# Mutating a nanobody against the SET domain of mouse inactive histone-lysine N-methyltransferase 2E

The target was the SET domain of inactive histone-lysine N-methyltransferase 2E from Mus musculus.

Target sequence: PPVESHIQKNKKILKSAKDLPPDALIIEYRGKFMLREQFEANGYFFKRPYPFVLFYSKFHGLEMCVDARTFGNEARFIRRSCTPNAEVRHEIEEGTIHLYIYSIQSIPKGTEITIAFD

Starting nanobody, numbered sequentially along the chain: EVQLVESGGGLVQPGGSLRLSCAASGFDIEFFFMSWVRQAPGKGLEWIGRISNDGSAYYNPSLKSLVTISRDNSKNTLYLQMNSLRAEDTATYYCARARGGHSGGSIEGLGYWGQGTTVTVSS

Predicted complex (target, then binder):
Amino acid sequence: PPVESHIQKNKKILKSAKDLPPDALIIEYRGKFMLREQFEANGYFFKRPYPFVLFYSKFHGLEMCVDARTFGNEARFIRRSCTPNAEVRHEIEEGTIHLYIYSIQSIPKGTEITIAFD
Amino acid sequence: EVQLVESGGGLVQPGGSLRLSCAASGFDIEFFFMSWVRQAPGKGLEWIGRISNDGSAYYNPSLKSLVTISRDNSKNTLYLQMNSLRAEDTATYYCARARGGHSGGSIEGLGYWGQGTTVTVSS
Repeated sequence: PPVESHIQKNKKILKSAKDLPPDALIIEYRGKFMLREQFEANGYFFKRPYPFVLFYSKFHGLEMCVDARTFGNEARFIRRSCTPNAEVRHEIEEGTIHLYIYSIQSIPKGTEITIAFD
Repeated sequence: EVQLVESGGGLVQPGGSLRLSCAASGFDIEFFFMSWVRQAPGKGLEWIGRISNDGSAYYNPSLKSLVTISRDNSKNTLYLQMNSLRAEDTATYYCARARGGHSGGSIEGLGYWGQGTTVTVSS
């Protein structure tokens, strides 16, 4: 895969494993899909958004999230940046939505991969 | 400079199998969704399926049991394995690369096409 995880200050981050061109497919963000309202309703009384949860609102106005805390892949270690080099896009496959991380610029090998804040 | 060259087509008997190849140059197939599409004589384009950079594939439900898409990144080559072929599978088969940032899950998202290779299923 074009990414690898690294430990930095006792937490994992994602770095590119190769030089990536713009618009390159990096990795699918896997996890449990639900509506944001369902995620918030299922939380604890003092629940906060968790670092392994991705929110996505670009599918027909629906507010969705992917909870990667229990069932997920290495994409869950992606961090947020005000100057991201990647973004989330969706695809519909056999009636189910899938979220993919794509580069939005050239990313040299070894560079941390980041997406925008929610 | 992007080029896709299909090969492996030919005449095959009903019930037979055939493996098509698509040699890519000018880009690394690892970074894009790669797709197969076919066109039977006198008919429109029919999307067969696509493969992601992690090797997972998604198929047209009507063809899912008959085809397998794979690739070899070291040879920059995409493959289509077809089994239990029928006369209605007679077609020109094309490989295609998605435009950057597109999934290749629809024909309209495909930006680069090979010349095609013809498969004829006949007894």

Every structure and every change in binding described here came from prediction, not from measurement.

## Y58->E

Replacing Y58 in the binder's CDR2 with glutamate was computed to be strongly unfavorable. The tyrosine had rested against target E93 and E94, whereas the mutant could not be placed reliably on the target. Its contacts were therefore unknown, but exchanging a broad ring for a negative charge beside two glutamates plausibly cost packing and added repulsion. The starting design remained the baseline.

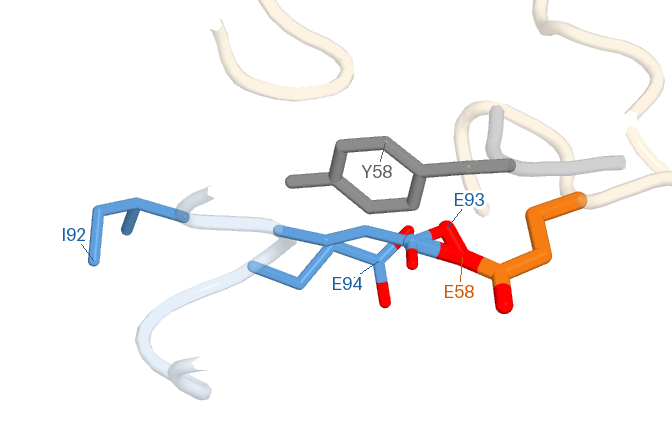
Y58->E near target I92, E93 and E94, with the old side chain in gray, the new one in orange and target residues in blue. Throughout, dashed lines are the polar contacts of just the one model drawn; some don't hold up in repeat predictions, and the text doesn't count them.

## Y59->I

Predicted affinity was lower with isoleucine in place of the neighboring CDR2 residue, Y59. This tyrosine had only grazed target E94, and the mutant gave no dependable bound structure. So marginal a contact did not explain the loss, although the ring may have helped support the nanobody's own structure. Y59 was kept.

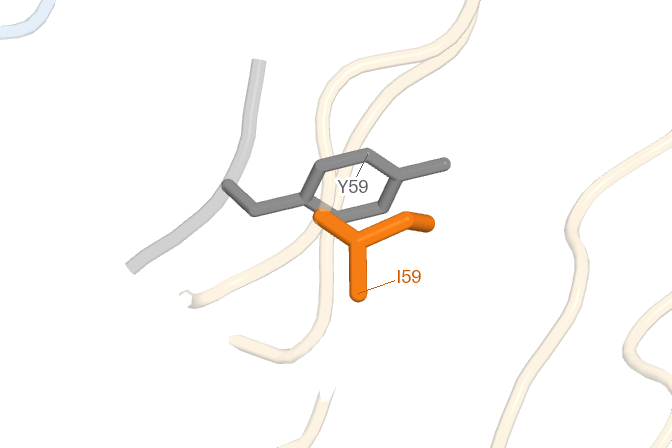
Y59->I, with no target residue near enough to be drawn.

## F31->L

The CDR1 mutation F31->L gave a much higher predicted affinity. Phenylalanine had packed against target K18, L20, P21 and A24, while its backbone formed a hydrogen bond with that of target L25. Leucine preserved this bond and lay against target P2, K18, L20 and P21. Nearby, binder D28 gained a salt bridge to target K18, and binder E30 settled against target P1 and P2.

A smaller side chain that was still hydrophobic may have let the whole loop fit more closely, showing how a mutation can act through its neighbors. This mutant became the baseline.

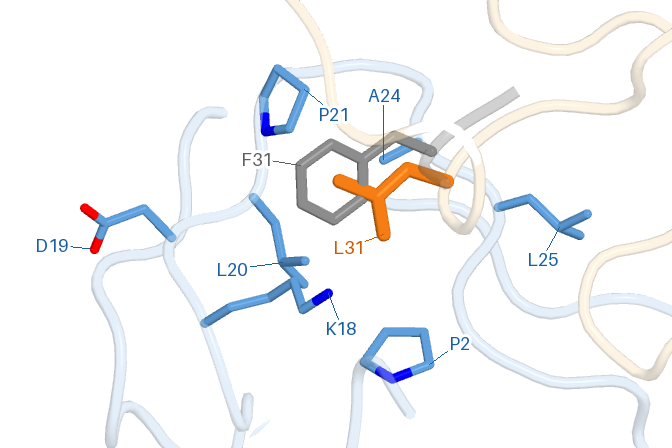
F31->L among target P2, K18, L20, P21, A24 and L25.

## H102->L

In CDR3, H102->L was computed to be favorable. The histidine had made only glancing contact with target E91 and Y102, and the leucine merely brushed target Y102. No new interaction accounted for the gain, so its cause remained unclear. L102 was carried forward alongside L31.

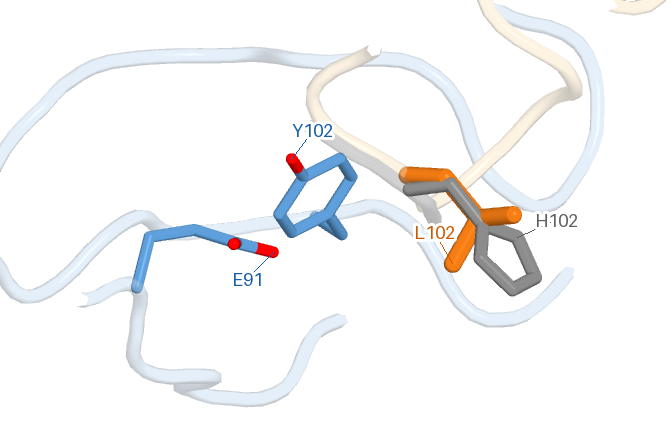
Binder H102->L beside target E91 and Y102.

## S106->T

The S106->T mutant, also in CDR3, had a lower predicted affinity than the baseline. Neither serine nor threonine stayed in contact with the target, yet binder N53 lost its hydrogen bond to the backbone of target L25. The added methyl group may have altered the loops indirectly, though the contacts did not show how. The mutation was dropped.

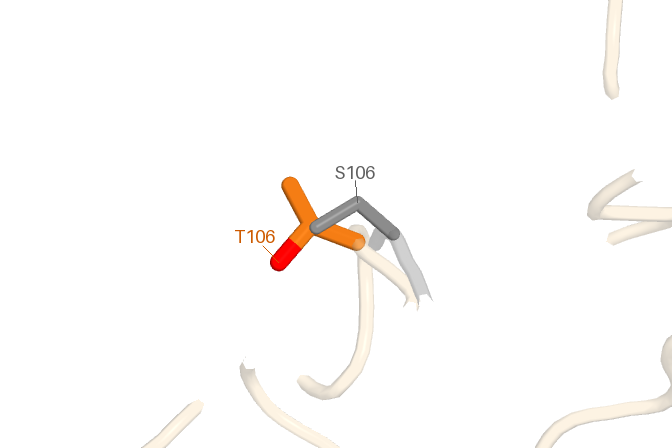
S106->T, with no target residue within drawing distance.

## S103->Y

Putting tyrosine at CDR3 position 103 lowered predicted affinity sharply. Serine had nestled against target E91 and hydrogen-bonded to it. The tyrosine instead packed against target I92 and bonded to E91 through its own backbone, while binder Y58 gained a hydrogen bond to target E93. These additions did not compensate, perhaps because the bulky ring could not reproduce the close fit of a small hydroxyl side chain against E91. S103 stayed.

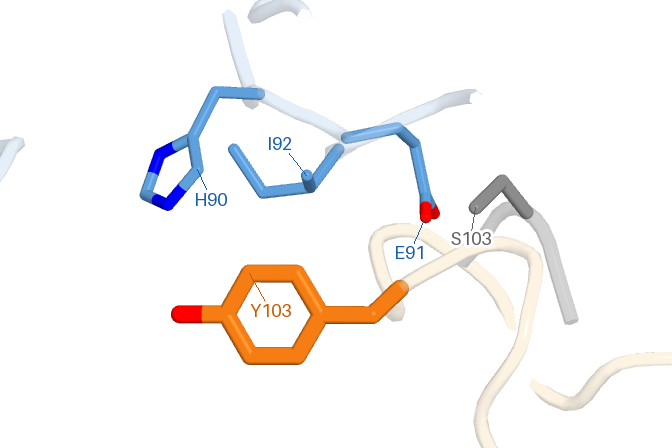
S103->Y near target H90, E91 and I92, with the old binder superimposed on the new pose.

## G100->A

Predicted affinity was essentially unchanged by G100->A in the binder's CDR3. Glycine and alanine both lay at the fringe of target D23. There appeared to be room for a methyl group but little for it to do, and the baseline kept its glycine.

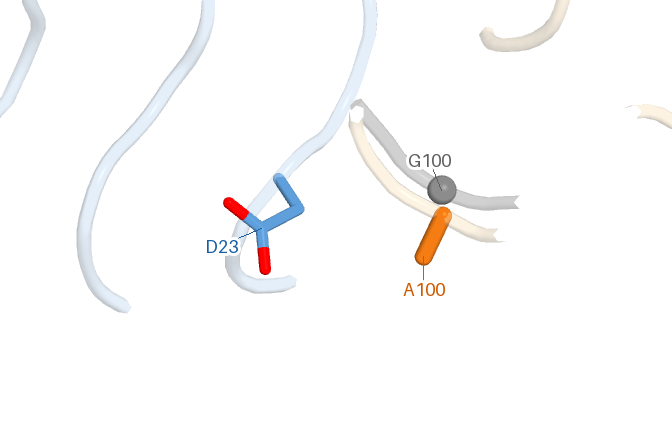
Binder G100->A beside target D23.

## S52->W

The CDR2 mutation S52->W was computed to be highly unfavorable. Serine had scarcely reached target L25 and Y100, whereas tryptophan pressed against both, as well as target I27 and E28. Binder D54 was no longer close to the like-charged target E28, which should ordinarily help, but binder N53 lost its hydrogen bond to the target L25 backbone. The large ring probably pushed CDR2 out of position despite touching more of the target. Serine was retained.

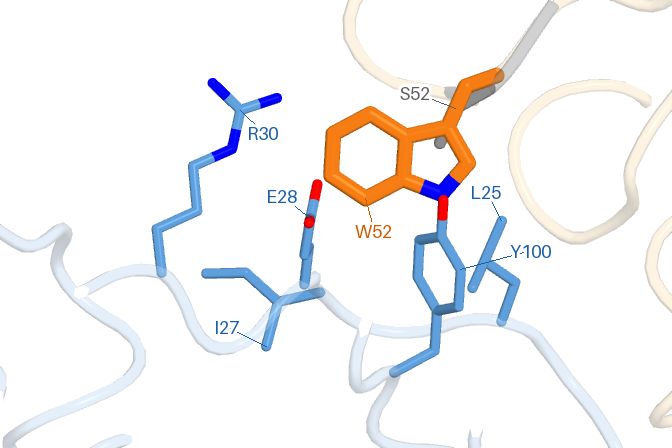
S52->W with target L25, I27, E28, R30 and Y100.

## Y58->V

With valine at CDR2 position 58, predicted affinity was lower. Tyrosine had spanned target E93 and E94, but the shorter valine reached only E94. Binder R50 also stopped packing against target E93, and binder N53 lost its bond to the target L25 backbone. The ring seemed both to cover the two glutamates and to steady nearby contacts, and it remained in the baseline.

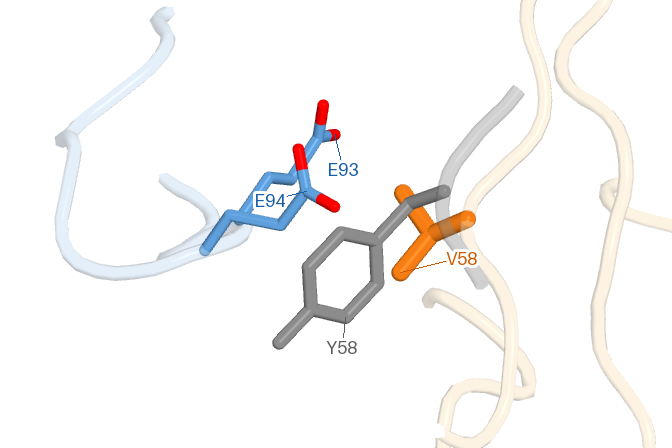
Y58->V next to target E93 and E94.

## G101->T

Changing G101 of CDR3 to threonine gave a far lower predicted affinity. Glycine had formed a hydrogen bond between its backbone and that of target D23. Threonine lacked this bond and only skimmed target D23 and R89, although binder F33 gained packing against target E91. The missing bond need not have been the main cause: glycine permits tight turns that a branched residue resists, so the loop's shape may have suffered. The mutant was set aside.

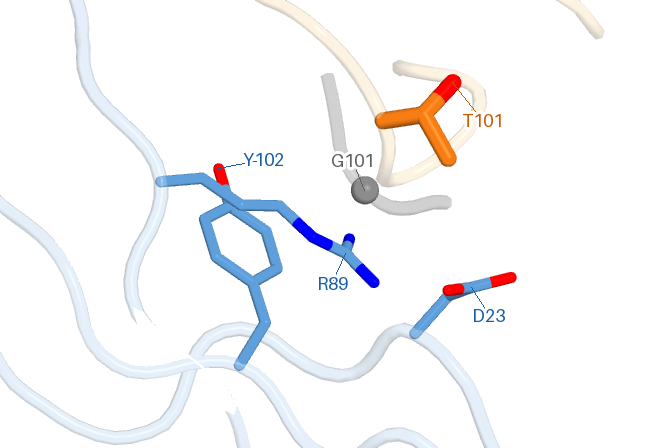
G101->T near target D23, R89 and Y102.

## Y58->K

Lysine in place of binder Y58 was computed to be unfavorable. It lay against target E93 but gave up the contact with E94, and binder R50 lost its own packing against E93. A positive charge might seem suited to two glutamates, yet the lysine formed no salt bridge. Taken with the glutamate and valine mutants, this suggested that the ring's broad surface mattered more than complementary charge. Y58 was kept.

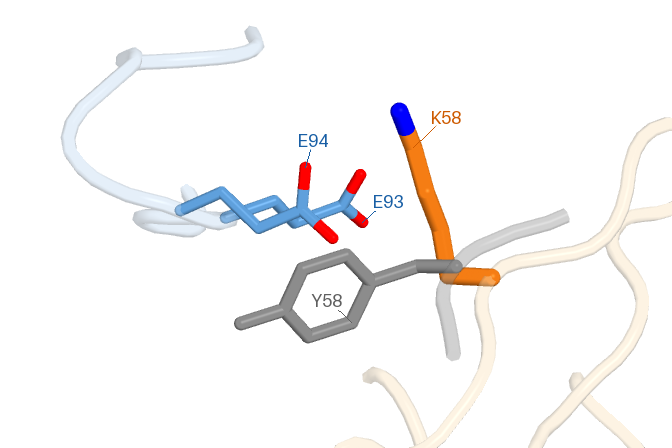
Y58->K alongside target E93 and E94.

## L31->Q

Predicted affinity was much lower after L31->Q in CDR1. Leucine had sat against target P2, K18, L20 and P21, with a backbone hydrogen bond to target L25. No trustworthy arrangement of the complex emerged for glutamine, so the contacts could not be compared. Because the two side chains are similar in size, a likely cause was the polar amide meeting a largely nonpolar patch. Leucine stayed.

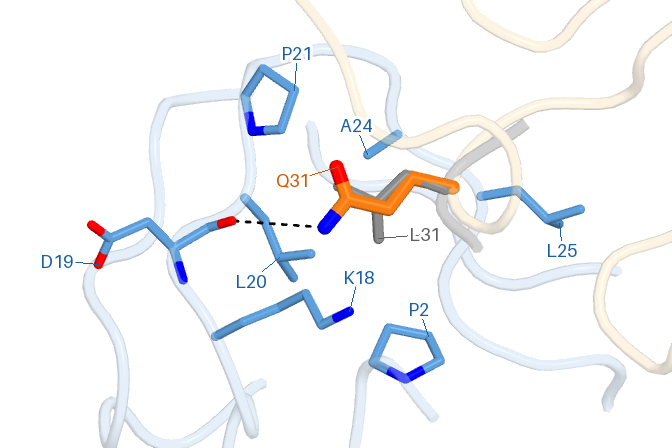
L31->Q with target P2, K18, L20, P21, A24 and L25.

## L102->I

Exchanging binder L102 for its isomer isoleucine was computed to be unfavorable. Both made only faint contact with target Y102, which left the difference unexplained. Isoleucine branches closer to the backbone and may have suited the shape of CDR3 less well. The baseline retained L102.

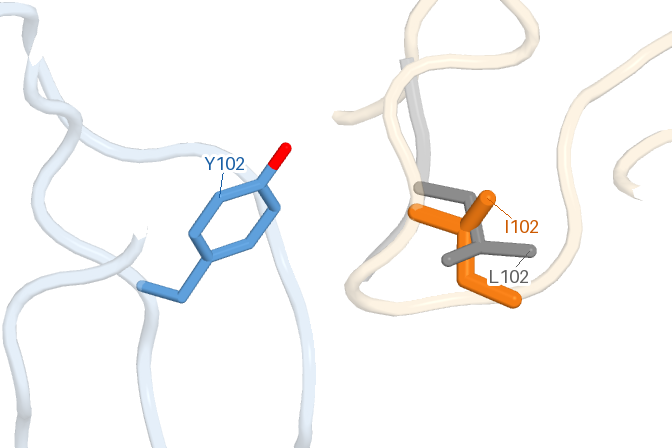
Binder L102->I beside target Y102.

## F32->Y

Predicted affinity was higher with F32->Y, which added a hydroxyl group to a CDR1 ring. Phenylalanine had lightly touched target D23 and L25, and tyrosine was similarly peripheral, near target P21 and L25. No new hydrogen bond to the target appeared, so the contacts gave no clear reason, though a more polar ring may have suited the edge of the interface. Y32 joined L31 and L102 in the baseline.

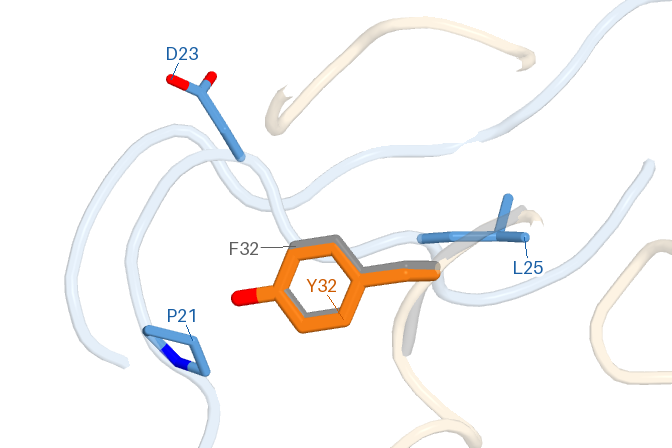
F32->Y near target P21, D23 and L25.

## N53->W

In CDR2, N53->W was computed to be very unfavorable. Asparagine had packed against target L25 and hydrogen-bonded to the backbone of L25 and I26. Tryptophan spread across target L25, I27, E28, R30 and Y100 but made neither bond. Binder S56 also lost its hydrogen bond to target R30, while the like-charge pairing of binder D54 with target E28 disappeared. As at position 52, wider packing seemed a poor substitute for well-placed polar contacts. N53 was retained.

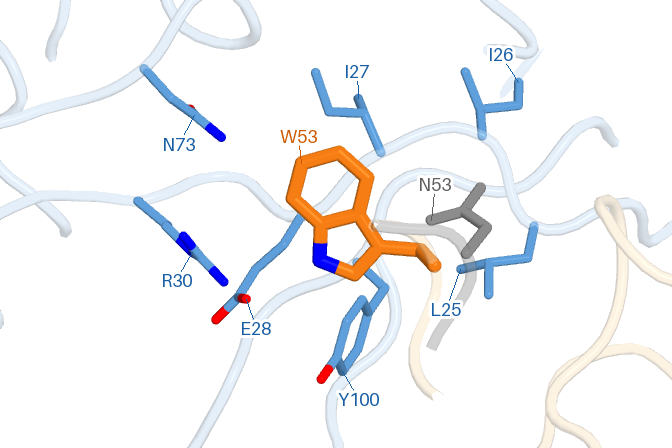
N53->W among target L25, I26, I27, E28, R30 and Y100.

## L31->F

Restoring the original phenylalanine at binder position 31, now alongside Y32 and L102, lowered predicted affinity. In this baseline, leucine contacted target P2, L20, P21 and A24. Phenylalanine touched all four plus target K18, and both residues made the backbone hydrogen bond with target L25. The contacts alone did not explain the loss, but leucine had now been preferred in two backgrounds, which suggested a better fit of shape. It was kept.

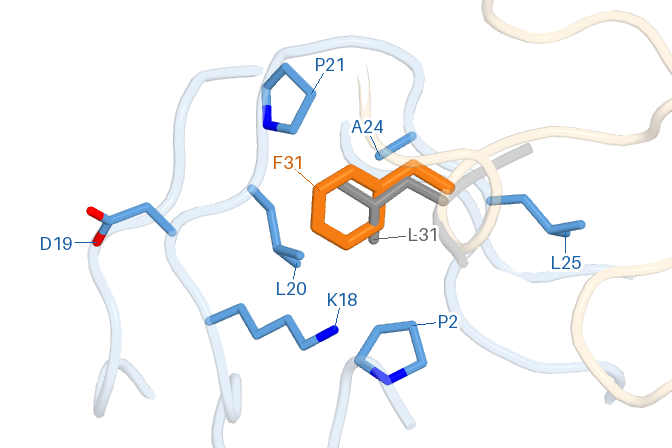
L31->F amid target P2, K18, L20, P21, A24 and L25.

## S103->K

The CDR3 mutation S103->K was computed to be unfavorable. Lysine still packed against target E91, replaced serine's hydrogen bond with a salt bridge, and added a hydrogen bond to the backbone of target I92. These contacts looked attractive, but immobilizing a long side chain and stripping water from its charge may have cost more than they returned. Like the tyrosine mutant, it pointed to a preference for a small residue, and serine stayed.

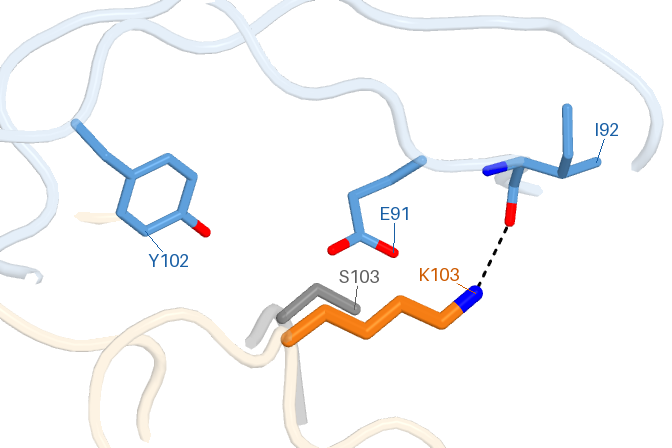
S103->K with target E91, I92 and Y102.

## G100->H

Histidine in place of binder G100 was computed to be roughly neutral. Like glycine and alanine, it hardly engaged target D23. The neighboring binder G101 lost its backbone hydrogen bond to D23 without an evident penalty, which suggested that G101->T had disturbed more than that one bond. The baseline was left as it was.

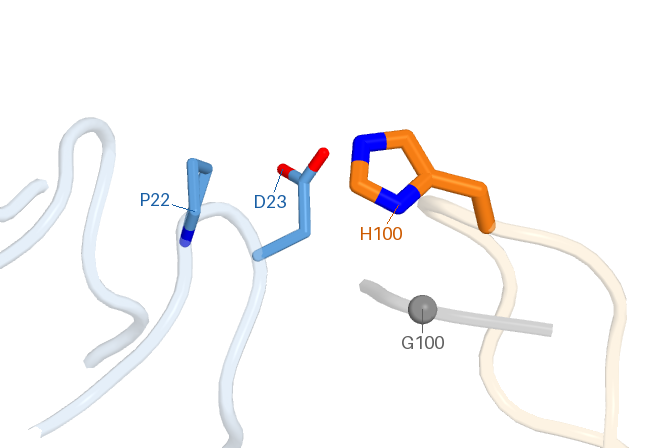
Binder G100->H next to target P22 and D23.

## The design with F31->L, F32->Y and H102->L

The best design overall carried F31->L, F32->Y and H102->L. Its predicted affinity was far higher than that of the starting nanobody, and its interface was modelled with confidence.

Final sequence: EVQLVESGGGLVQPGGSLRLSCAASGFDIELYFMSWVRQAPGKGLEWIGRISNDGSAYYNPSLKSLVTISRDNSKNTLYLQMNSLRAEDTATYYCARARGGLSGGSIEGLGYWGQGTTVTVSS

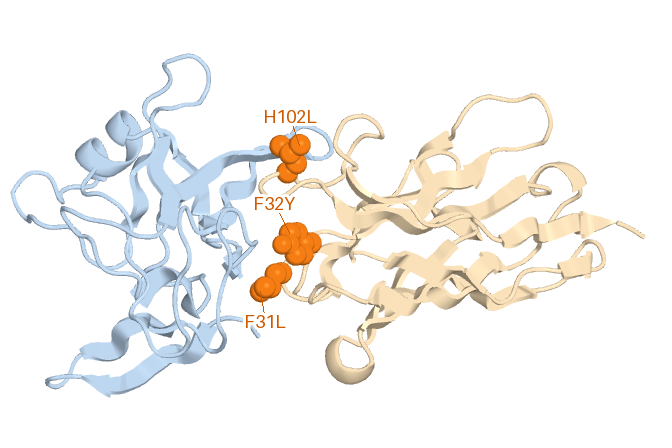
The whole final complex, with the target in pale blue, the binder in pale orange and the side chains that differ from the start as orange spheres.

## What this target wants from a binder

In CDR1, the predictions favored a medium-sized hydrophobic residue at position 31, facing target P2, L20, P21 and A24 with its backbone bonded to target L25. Leucine was preferred to phenylalanine and greatly preferred to glutamine, and tyrosine was favored over phenylalanine at position 32. Binder D28 and E30 formed salt bridges with target K18, and binder F33 lay against target L25 and Y100, although these positions were never varied.

In CDR2, the predictions favored a small serine at 52, an asparagine at 53 to bond with the backbone of target L25 and I26, and a tyrosine at 58 to cover target E93 and E94. Tyrosine also fared better than isoleucine at 59. Untested polar contacts surrounded these residues, joining binder R50 to target E93 and binder D54 and S56 to target R30.

In CDR3, they favored glycine at 101, leucine at 102 and a small hydrogen-bonding serine at 103 against target E91. Position 100 tolerated alanine or histidine without benefit.

The predictions argued against tryptophan at binder positions 52 and 53, long or bulky side chains at 103, a polar amide at 31, and branching near the backbone at 101, 102 or 106. They also disfavored giving up the ring at 58, especially for a negative charge. Overall, they favored modest changes in shape that preserved the existing hydrogen bonds over large side chains that simply touched more of the target.